Client: The target is a bacterial cytokinin riboside 5'-monophosphate phosphoribohydrolase.

Target sequence: MRRICVFCGSSTGRDPVYAEQAAALGKLLAERGIGLVYGGASVGIMGIVADAALAAGGEVFGVIPQHLKRVEIAHAGLTELHVTADMHERKAKMAELSDGFLALPGGAGTLEELAEIWTWAQLGLHAKPLGLVDVAGYYRPLREFADHMVAEGFLRQEHRDLLFVDSDPAALLDAFAEYEAPDVAKWLR

Starting minibinder: NRERLAELIAEAISLALFLGDFEAAREEVEEDGASDERKELVTQYVDANEEGLREVLEEIERQ

In silico complex, binder last:
Amino acid sequence: MRRICVFCGSSTGRDPVYAEQAAALGKLLAERGIGLVYGGASVGIMGIVADAALAAGGEVFGVIPQHLKRVEIAHAGLTELHVTADMHERKAKMAELSDGFLALPGGAGTLEELAEIWTWAQLGLHAKPLGLVDVAGYYRPLREFADHMVAEGFLRQEHRDLLFVDSDPAALLDAFAEYEAPDVAKWLR
Amino acid sequence: NRERLAELIAEAISLALFLGDFEAAREEVEEDGASDERKELVTQYVDANEEGLREVLEEIERQ
């Protein structure tokens, strides 16, 4: 694994633990020699994870859409900054640069990014691992709802199984390193 | 055409979600007593994302 994409929010949340765990993830990626791919903004959890990775000597790749380029990015140390024409290209570029995906706690934009990359895996459009960093139980309602979707027949179990959930990001990265994607051809039969 | 319209609608949805996220961040920095510089930066993100959304909605109307 060369690079991991982290989906995260522009807010820090009500509990300091969200920022603390975001910084810990950025540091962990750097310590493992894994590059961080992220949304390119300098505020909230996004800024915290990027700053922590840079401070630990890691590589950081920002991807920001054109309409936000006039806002000061403030990260004078990014390994690369990619400017895209729109949000669609931004998400595609983030995925292209990355060997796997993690979501930290965030808002609706974070959820939309996660849902899209999860759907891409379900369709076989990529074979990369994805997971939720379940900081302080933040993702417990989403995990329970995904299980409920399966129980009610709206989500196939094999698609639910594509989404890793763990409170420990090191455990997620270890699982990613051993990941083997399902054979999508079986789904099309 | 319909494919172009679908792309613009998807883009508008993404921009609207991110606008909401940046608006929540603006409320957070006001409540936390953040520096004027940090408050201004978040406001710039809100304004830029709102402008981007408006541009896409105008393009949708032209379809």

Consultant: Every structure and binding outcome here is a computer prediction, with nothing measured.

Client: What does the first step, E11M+L17G+Y45W, do to the binder?

Consultant: Predicted affinity falls sharply, and no reliable bound structure emerges. In the binder's first helix, Glu11 hydrogen-bonds to the backbone of target Met87 and His88, and Leu17 rests against target Glu112. In its second helix, Tyr45 hydrogen-bonds to target Ser42. Methionine lacks the carboxylate, glycine can loosen a helix, and tryptophan is bulkier than tyrosine, so any could contribute. The starting design remains the parent sequence.

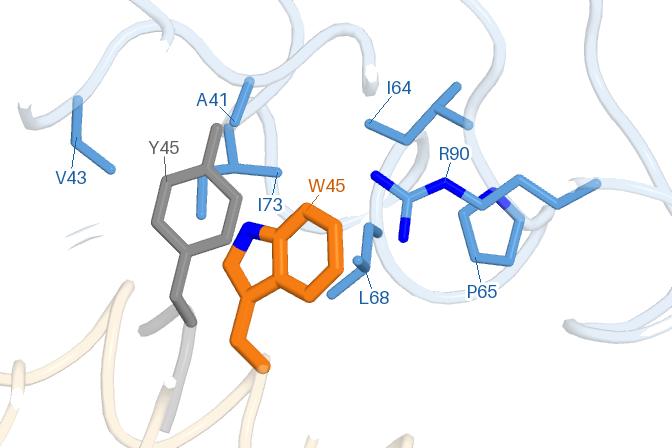
Y45W near target Ala41, Val43 and Leu68, with the old side chain gray, the new one orange and target residues blue. Throughout, dashed lines are the polar contacts of just the one model drawn; the discussion ignores those that don't recur across predictions.

Client: How about D21L+D47L+N49Y?

Consultant: The calculation strongly disfavors it and cannot place the binder with confidence. Binder Asp21 normally hydrogen-bonds to the backbone of target Ala108 and Gly109, which a leucine side chain cannot do. Binder Asp47 only grazes target Arg70, while binder Asn49 hydrogen-bonds to target His67. Losing Asp21 is a plausible cause, though this step doesn't isolate it.

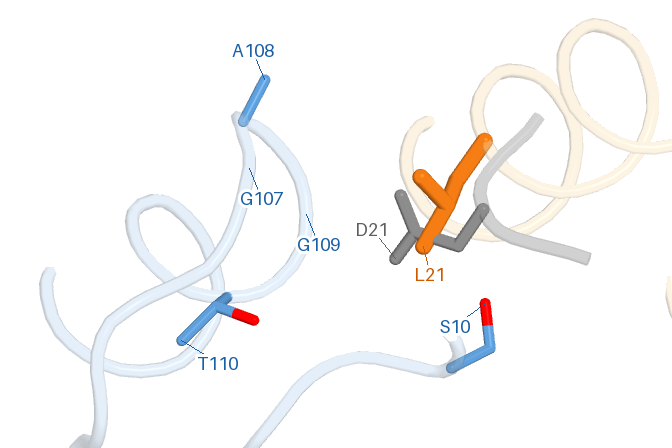
D21L beside target Ser10, Gly107, Ala108 and Gly109.

Client: What happens with F18A alone?

Consultant: It is expected to hurt badly. Binder Phe18 reaches from the first helix to target Met87, Arg90, Gly109 and Glu113. The variant's position is uncertain, but alanine's methyl group probably leaves much of the ring's space unfilled.

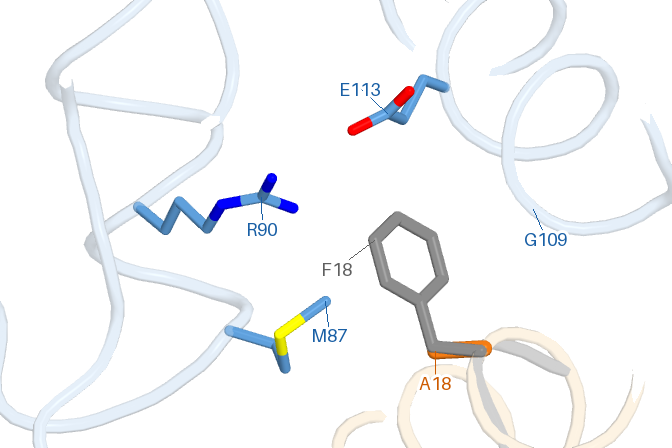
F18A overlaid on the parent's pose, among target Met87, Arg90, Gly109 and Glu113.

Client: And the charge reversal E11K?

Consultant: It is predicted to diminish binding greatly, leaving no dependable pose. Binder Glu11 lies near the similarly negative target Asp86, so lysine might look attractive. However, it cannot accept hydrogen bonds from the backbone of target Met87 and His88, and those seem to matter more than the repulsion.

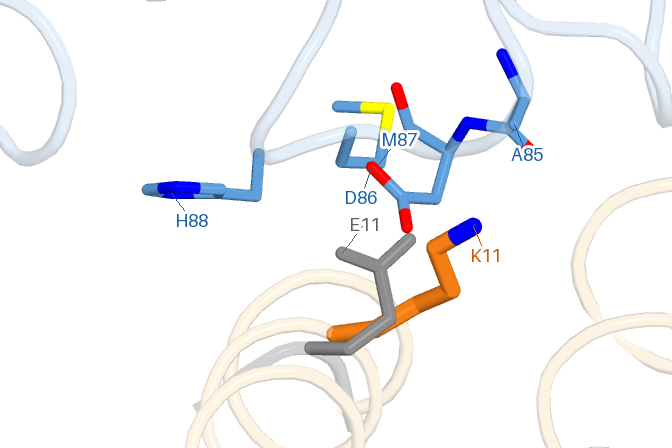
E11K overlaid on the parent's pose, beside target Asp86, Met87 and His88.

Client: What comes of E28A+Y45F?

Consultant: Predicted affinity falls steeply, and the binding arrangement becomes unclear. Binder Glu28, in the first helix, hydrogen-bonds to target Thr12 and the backbone of Thr12 and Gly13. Binder Tyr45 nestles among target Ala41, Val43, Leu68 and Val71 while bonding to Ser42. Both mutations remove hydrogen-bonding groups, so either or both may be responsible.

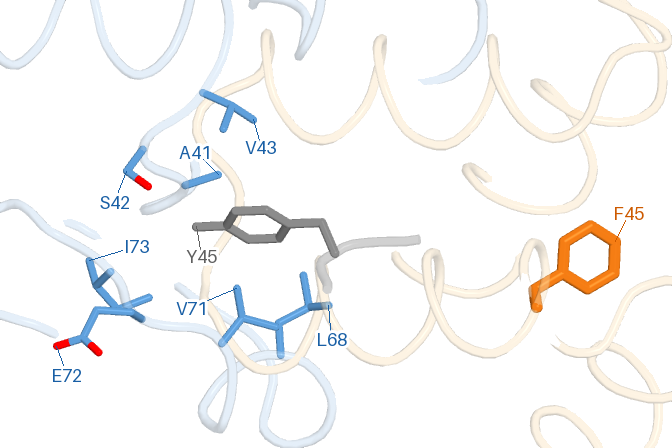
Y45F overlaid on the parent's pose, near target Ala41, Ser42, Val43 and Leu68.

Client: How does E11M fare by itself?

Consultant: It is heavily disfavored, again without a trustworthy complex. Methionine removes the like-charge pairing with target Asp86 and could in principle pack against target Met87. That this isn't enough points again to the hydrogen bonds of binder Glu11.

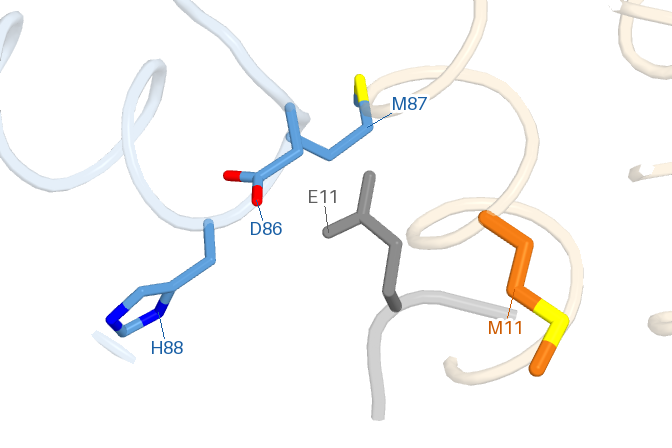
E11M overlaid on the parent's pose, next to target Asp86, Met87 and His88.

Client: What about F18H+A34R?

Consultant: This pair is expected to help, and the variant becomes the parent sequence. Binder His18 keeps phenylalanine's contacts with target Met87, Gly109 and Glu113, though not Arg90. In the binder's loop, Ala34 has no steady partner, whereas Arg34 brushes target Thr12. A polar ring may suit the partly charged surroundings of position 18, but neither mutation can take sole credit.

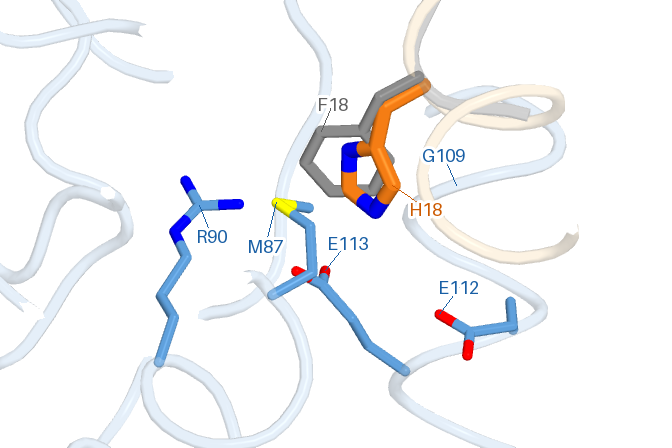
F18H among target Met87, Arg90, Gly109 and Glu113.

Client: From that parent, what does L17I+E28K do?

Consultant: Predicted affinity falls a long way, with no convincing placement. Binder Leu17 lies against target Ala108 and Glu112, where isoleucine's different branching may fit less well. Lysine at binder position 28 cannot accept the backbone hydrogen bonds that glutamate receives from target Thr12 and Gly13. The effects can't be separated here.

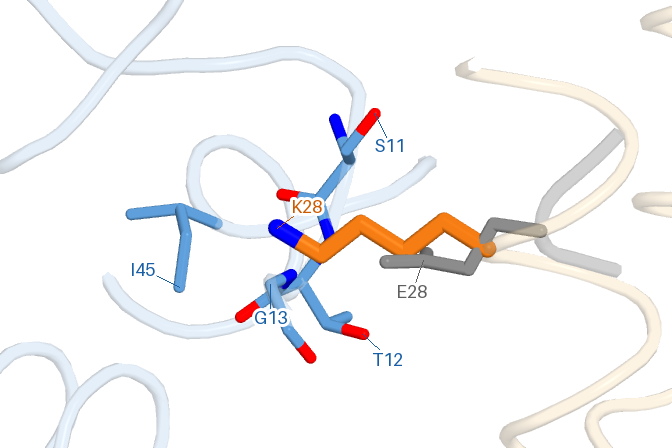
E28K overlaid on the parent's pose, by target Ser11, Thr12 and Gly13.

Client: And H18F+L41F+A48M?

Consultant: It is expected to hurt severely, and the complex is too uncertain to read. In the parent's second helix, Leu41 contacts target Val43 and Ile73, and Ala48 just reaches target His67, Leu68, Arg70 and Val71. Enlarging them may crowd this face. Binder Phe18 is compatible with the starting pose, so its return seems unlikely to explain everything.

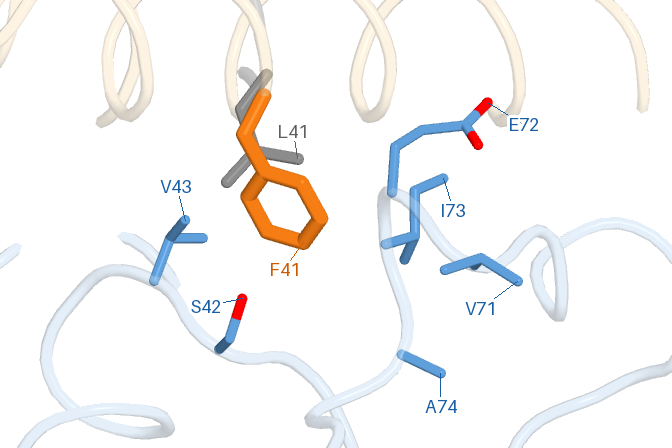
L41F near target Val43, Val71 and Ile73.

Client: How does L15R+E28D turn out?

Consultant: It is predicted to diminish binding. In the first helix, binder Leu15 contacts target His67 and Met87, while Arg15 keeps only His67. Binder Asp28 retains glutamate's charge but merely skims target Ser11, Thr12 and Gly13 without hydrogen bonding, which suggests that reach matters. Hydrogen bonds from binder Ala25, Arg38 and Asn49 also disappear.

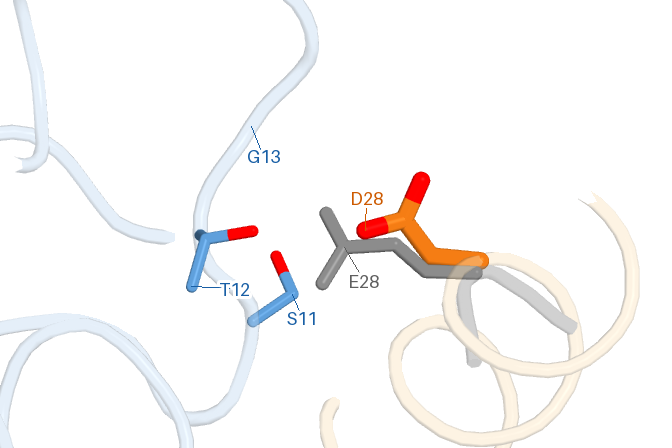
E28D beside target Ser11, Thr12 and Gly13.

Client: What does N49Y do on its own?

Consultant: Predicted affinity rises, and the mutation joins the parent sequence. Binder Asn49, in the second helix, hydrogen-bonds to target His67. Tyr49 instead packs against target His67, Leu68 and Met87, and covering that largely hydrophobic patch probably outweighs the lost bond. Its earlier pairing with D21L+D47L, on a different parent, may have masked the benefit.

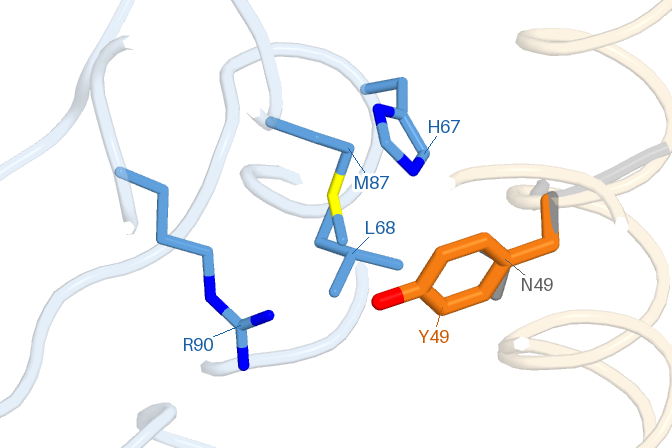
N49Y among target His67, Leu68, Met87 and Arg90.

Client: Where does A10G+R38Y+G52A lead?

Consultant: It is favored by the calculation and becomes the parent sequence. In the second helix, binder Tyr38 keeps arginine's contact with target Val43 but bonds to the backbone of Gly44 instead of Ser42. Binder Ala52 settles against target His67, which glycine hardly reaches, and may also steady the helix. Binder position 10 has no lasting contact either way.

Elsewhere, binder Arg34 gains a hydrogen bond to target Thr12, while binder Leu15, Phe22 and Ala25 lose some packing. The gain belongs to the combination.

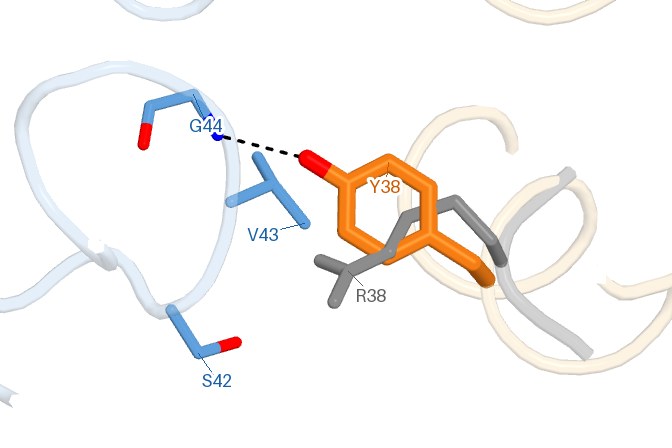
R38Y alongside target Ser42, Val43 and Gly44.

Client: What is the verdict on H18V+Y45M+A52Y?

Consultant: Predicted affinity falls sharply. Binder His18 sits against target Met87 and Gly109, whereas Val18 scarcely reaches Met87. Binder Met45 exchanges tyrosine's hydrophobic contacts and bonds to target Ser42 for contact with Ile73. Binder Tyr52 spreads over target Pro65, His67 and Leu68, but binder Tyr49 loses target His67 and Met87, so the rings may compete for space.

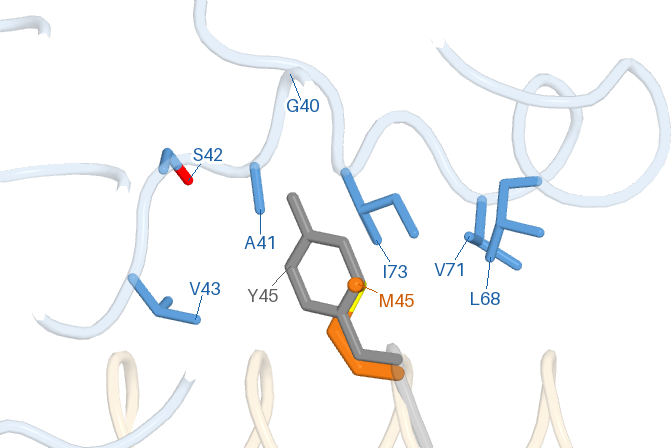
Y45M near target Ser42, Val43, Leu68 and Ile73.

Client: How about E11F?

Consultant: It is strongly disfavored. Binder Phe11 still lies against target Asp86 and Met87, but the hydrogen bonds to the Met87 and His88 backbone are gone. Binder Ala25, Tyr45 and Tyr49 lose contacts too. Together with lysine and methionine, this suggests that neither packing nor charge relief replaces glutamate's bonds.

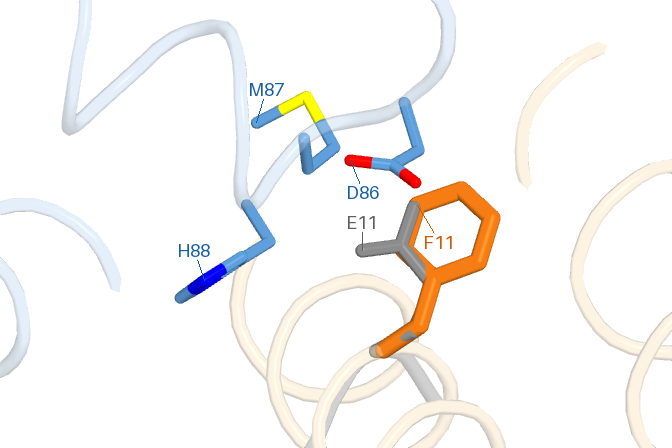
E11F beside target Asp86, Met87 and His88.

Client: And R34Y?

Consultant: Predicted affinity is essentially unchanged, so the parent sequence keeps Arg34. Either side chain hydrogen-bonds from the binder's loop to target Thr12. New contacts appear elsewhere, including a salt bridge from binder Glu55 to target Arg70, but the contacts don't explain why no gain follows.

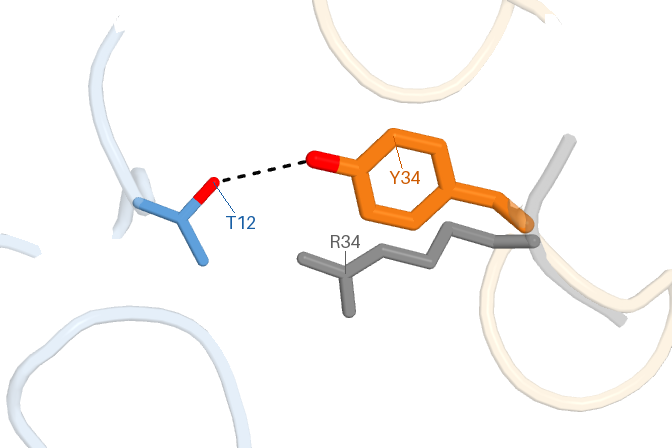
R34Y next to target Thr12.

Client: What does Q44R+Y45D give?

Consultant: It is predicted to diminish binding greatly. Binder Gln44 contacts target Val71, while Arg44 shifts to Ile73. Binder Asp45 gives up tyrosine's packing and hydrogen bonds and puts a negative charge near target Glu72, which looks like the larger problem. Binder Tyr49 also leaves target His67 and Met87, bonding to Arg90 instead.

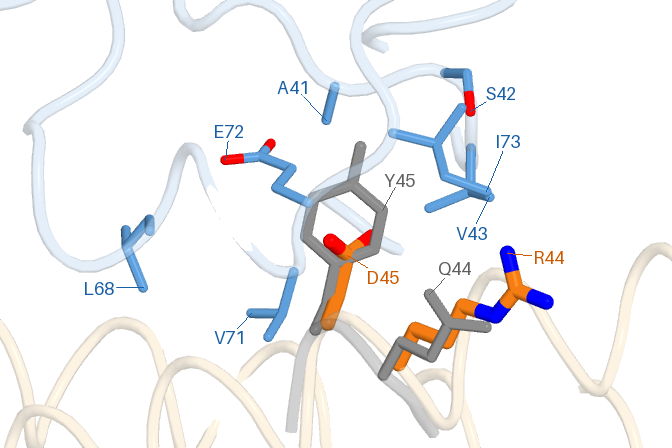
Q44R+Y45D near target Val43, Val71, Glu72 and Ile73.

Client: What happens with E28Y?

Consultant: It is expected to hurt a great deal, and no credible pose remains. Binder Glu28 fits against the target loop of Ser11, Thr12 and Gly13, and a bulky, neutral ring probably cannot reproduce its hydrogen bonds. Here the loss traces to position 28 alone.

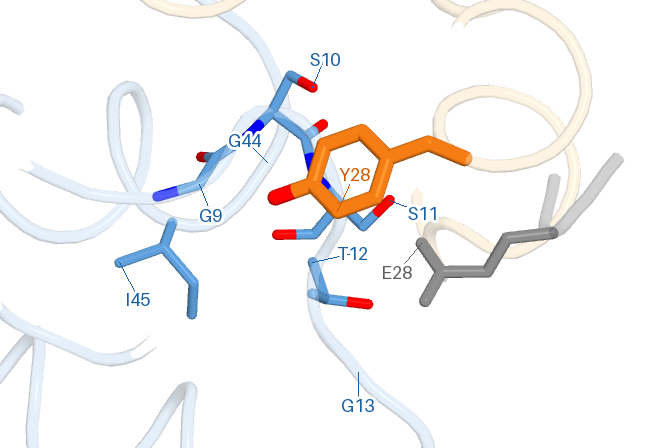
E28Y overlaid on the parent's pose, by target Ser11, Thr12 and Gly13.

Client: Which design comes out best overall?

Consultant: It carries A10G+F18H+A34R+R38Y+N49Y+G52A, with a confidently modelled interface and predicted binding far better than at the start.

Its sequence is: NRERLAELIGEAISLALHLGDFEAAREEVEEDGRSDEYKELVTQYVDAYEEALREVLEEIERQ

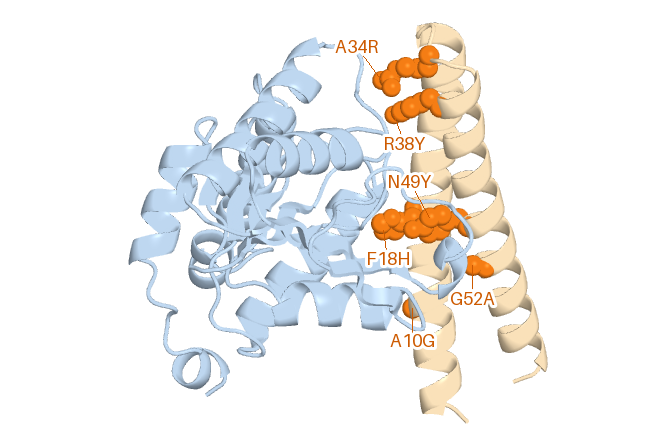
The whole final complex, with the target pale blue, the binder pale orange and side chains that differ from the start as orange spheres.

Client: So what does this target want from a binder?

Consultant: The predictions favor glutamates at binder positions 11 and 28, hydrogen-bonding to the target backbone at Met87 and His88 and at Thr12 and Gly13. They also favor a ring at binder position 18, histidine in the best design, and Tyr49 covering target His67, Leu68 and Met87. Single mutations support the importance of each of these positions.

Binder Asp21 against the backbone of target Ala108 and Gly109 also appears important, as does binder Tyr45, which combines hydrophobic packing with bonds to target Ser42. That evidence comes only from combined mutations, as does the support for binder Tyr38 and Ala52. Binder position 34 accepts arginine or tyrosine.

The predictions disfavor trading those carboxylates for hydrophobic or positive side chains, even beside an acidic target residue, and shrinking binder position 18 to a small aliphatic group. More tentatively, they argue against shortening Glu28, replacing Tyr45, or adding much bulk at binder positions 41, 48 and 52.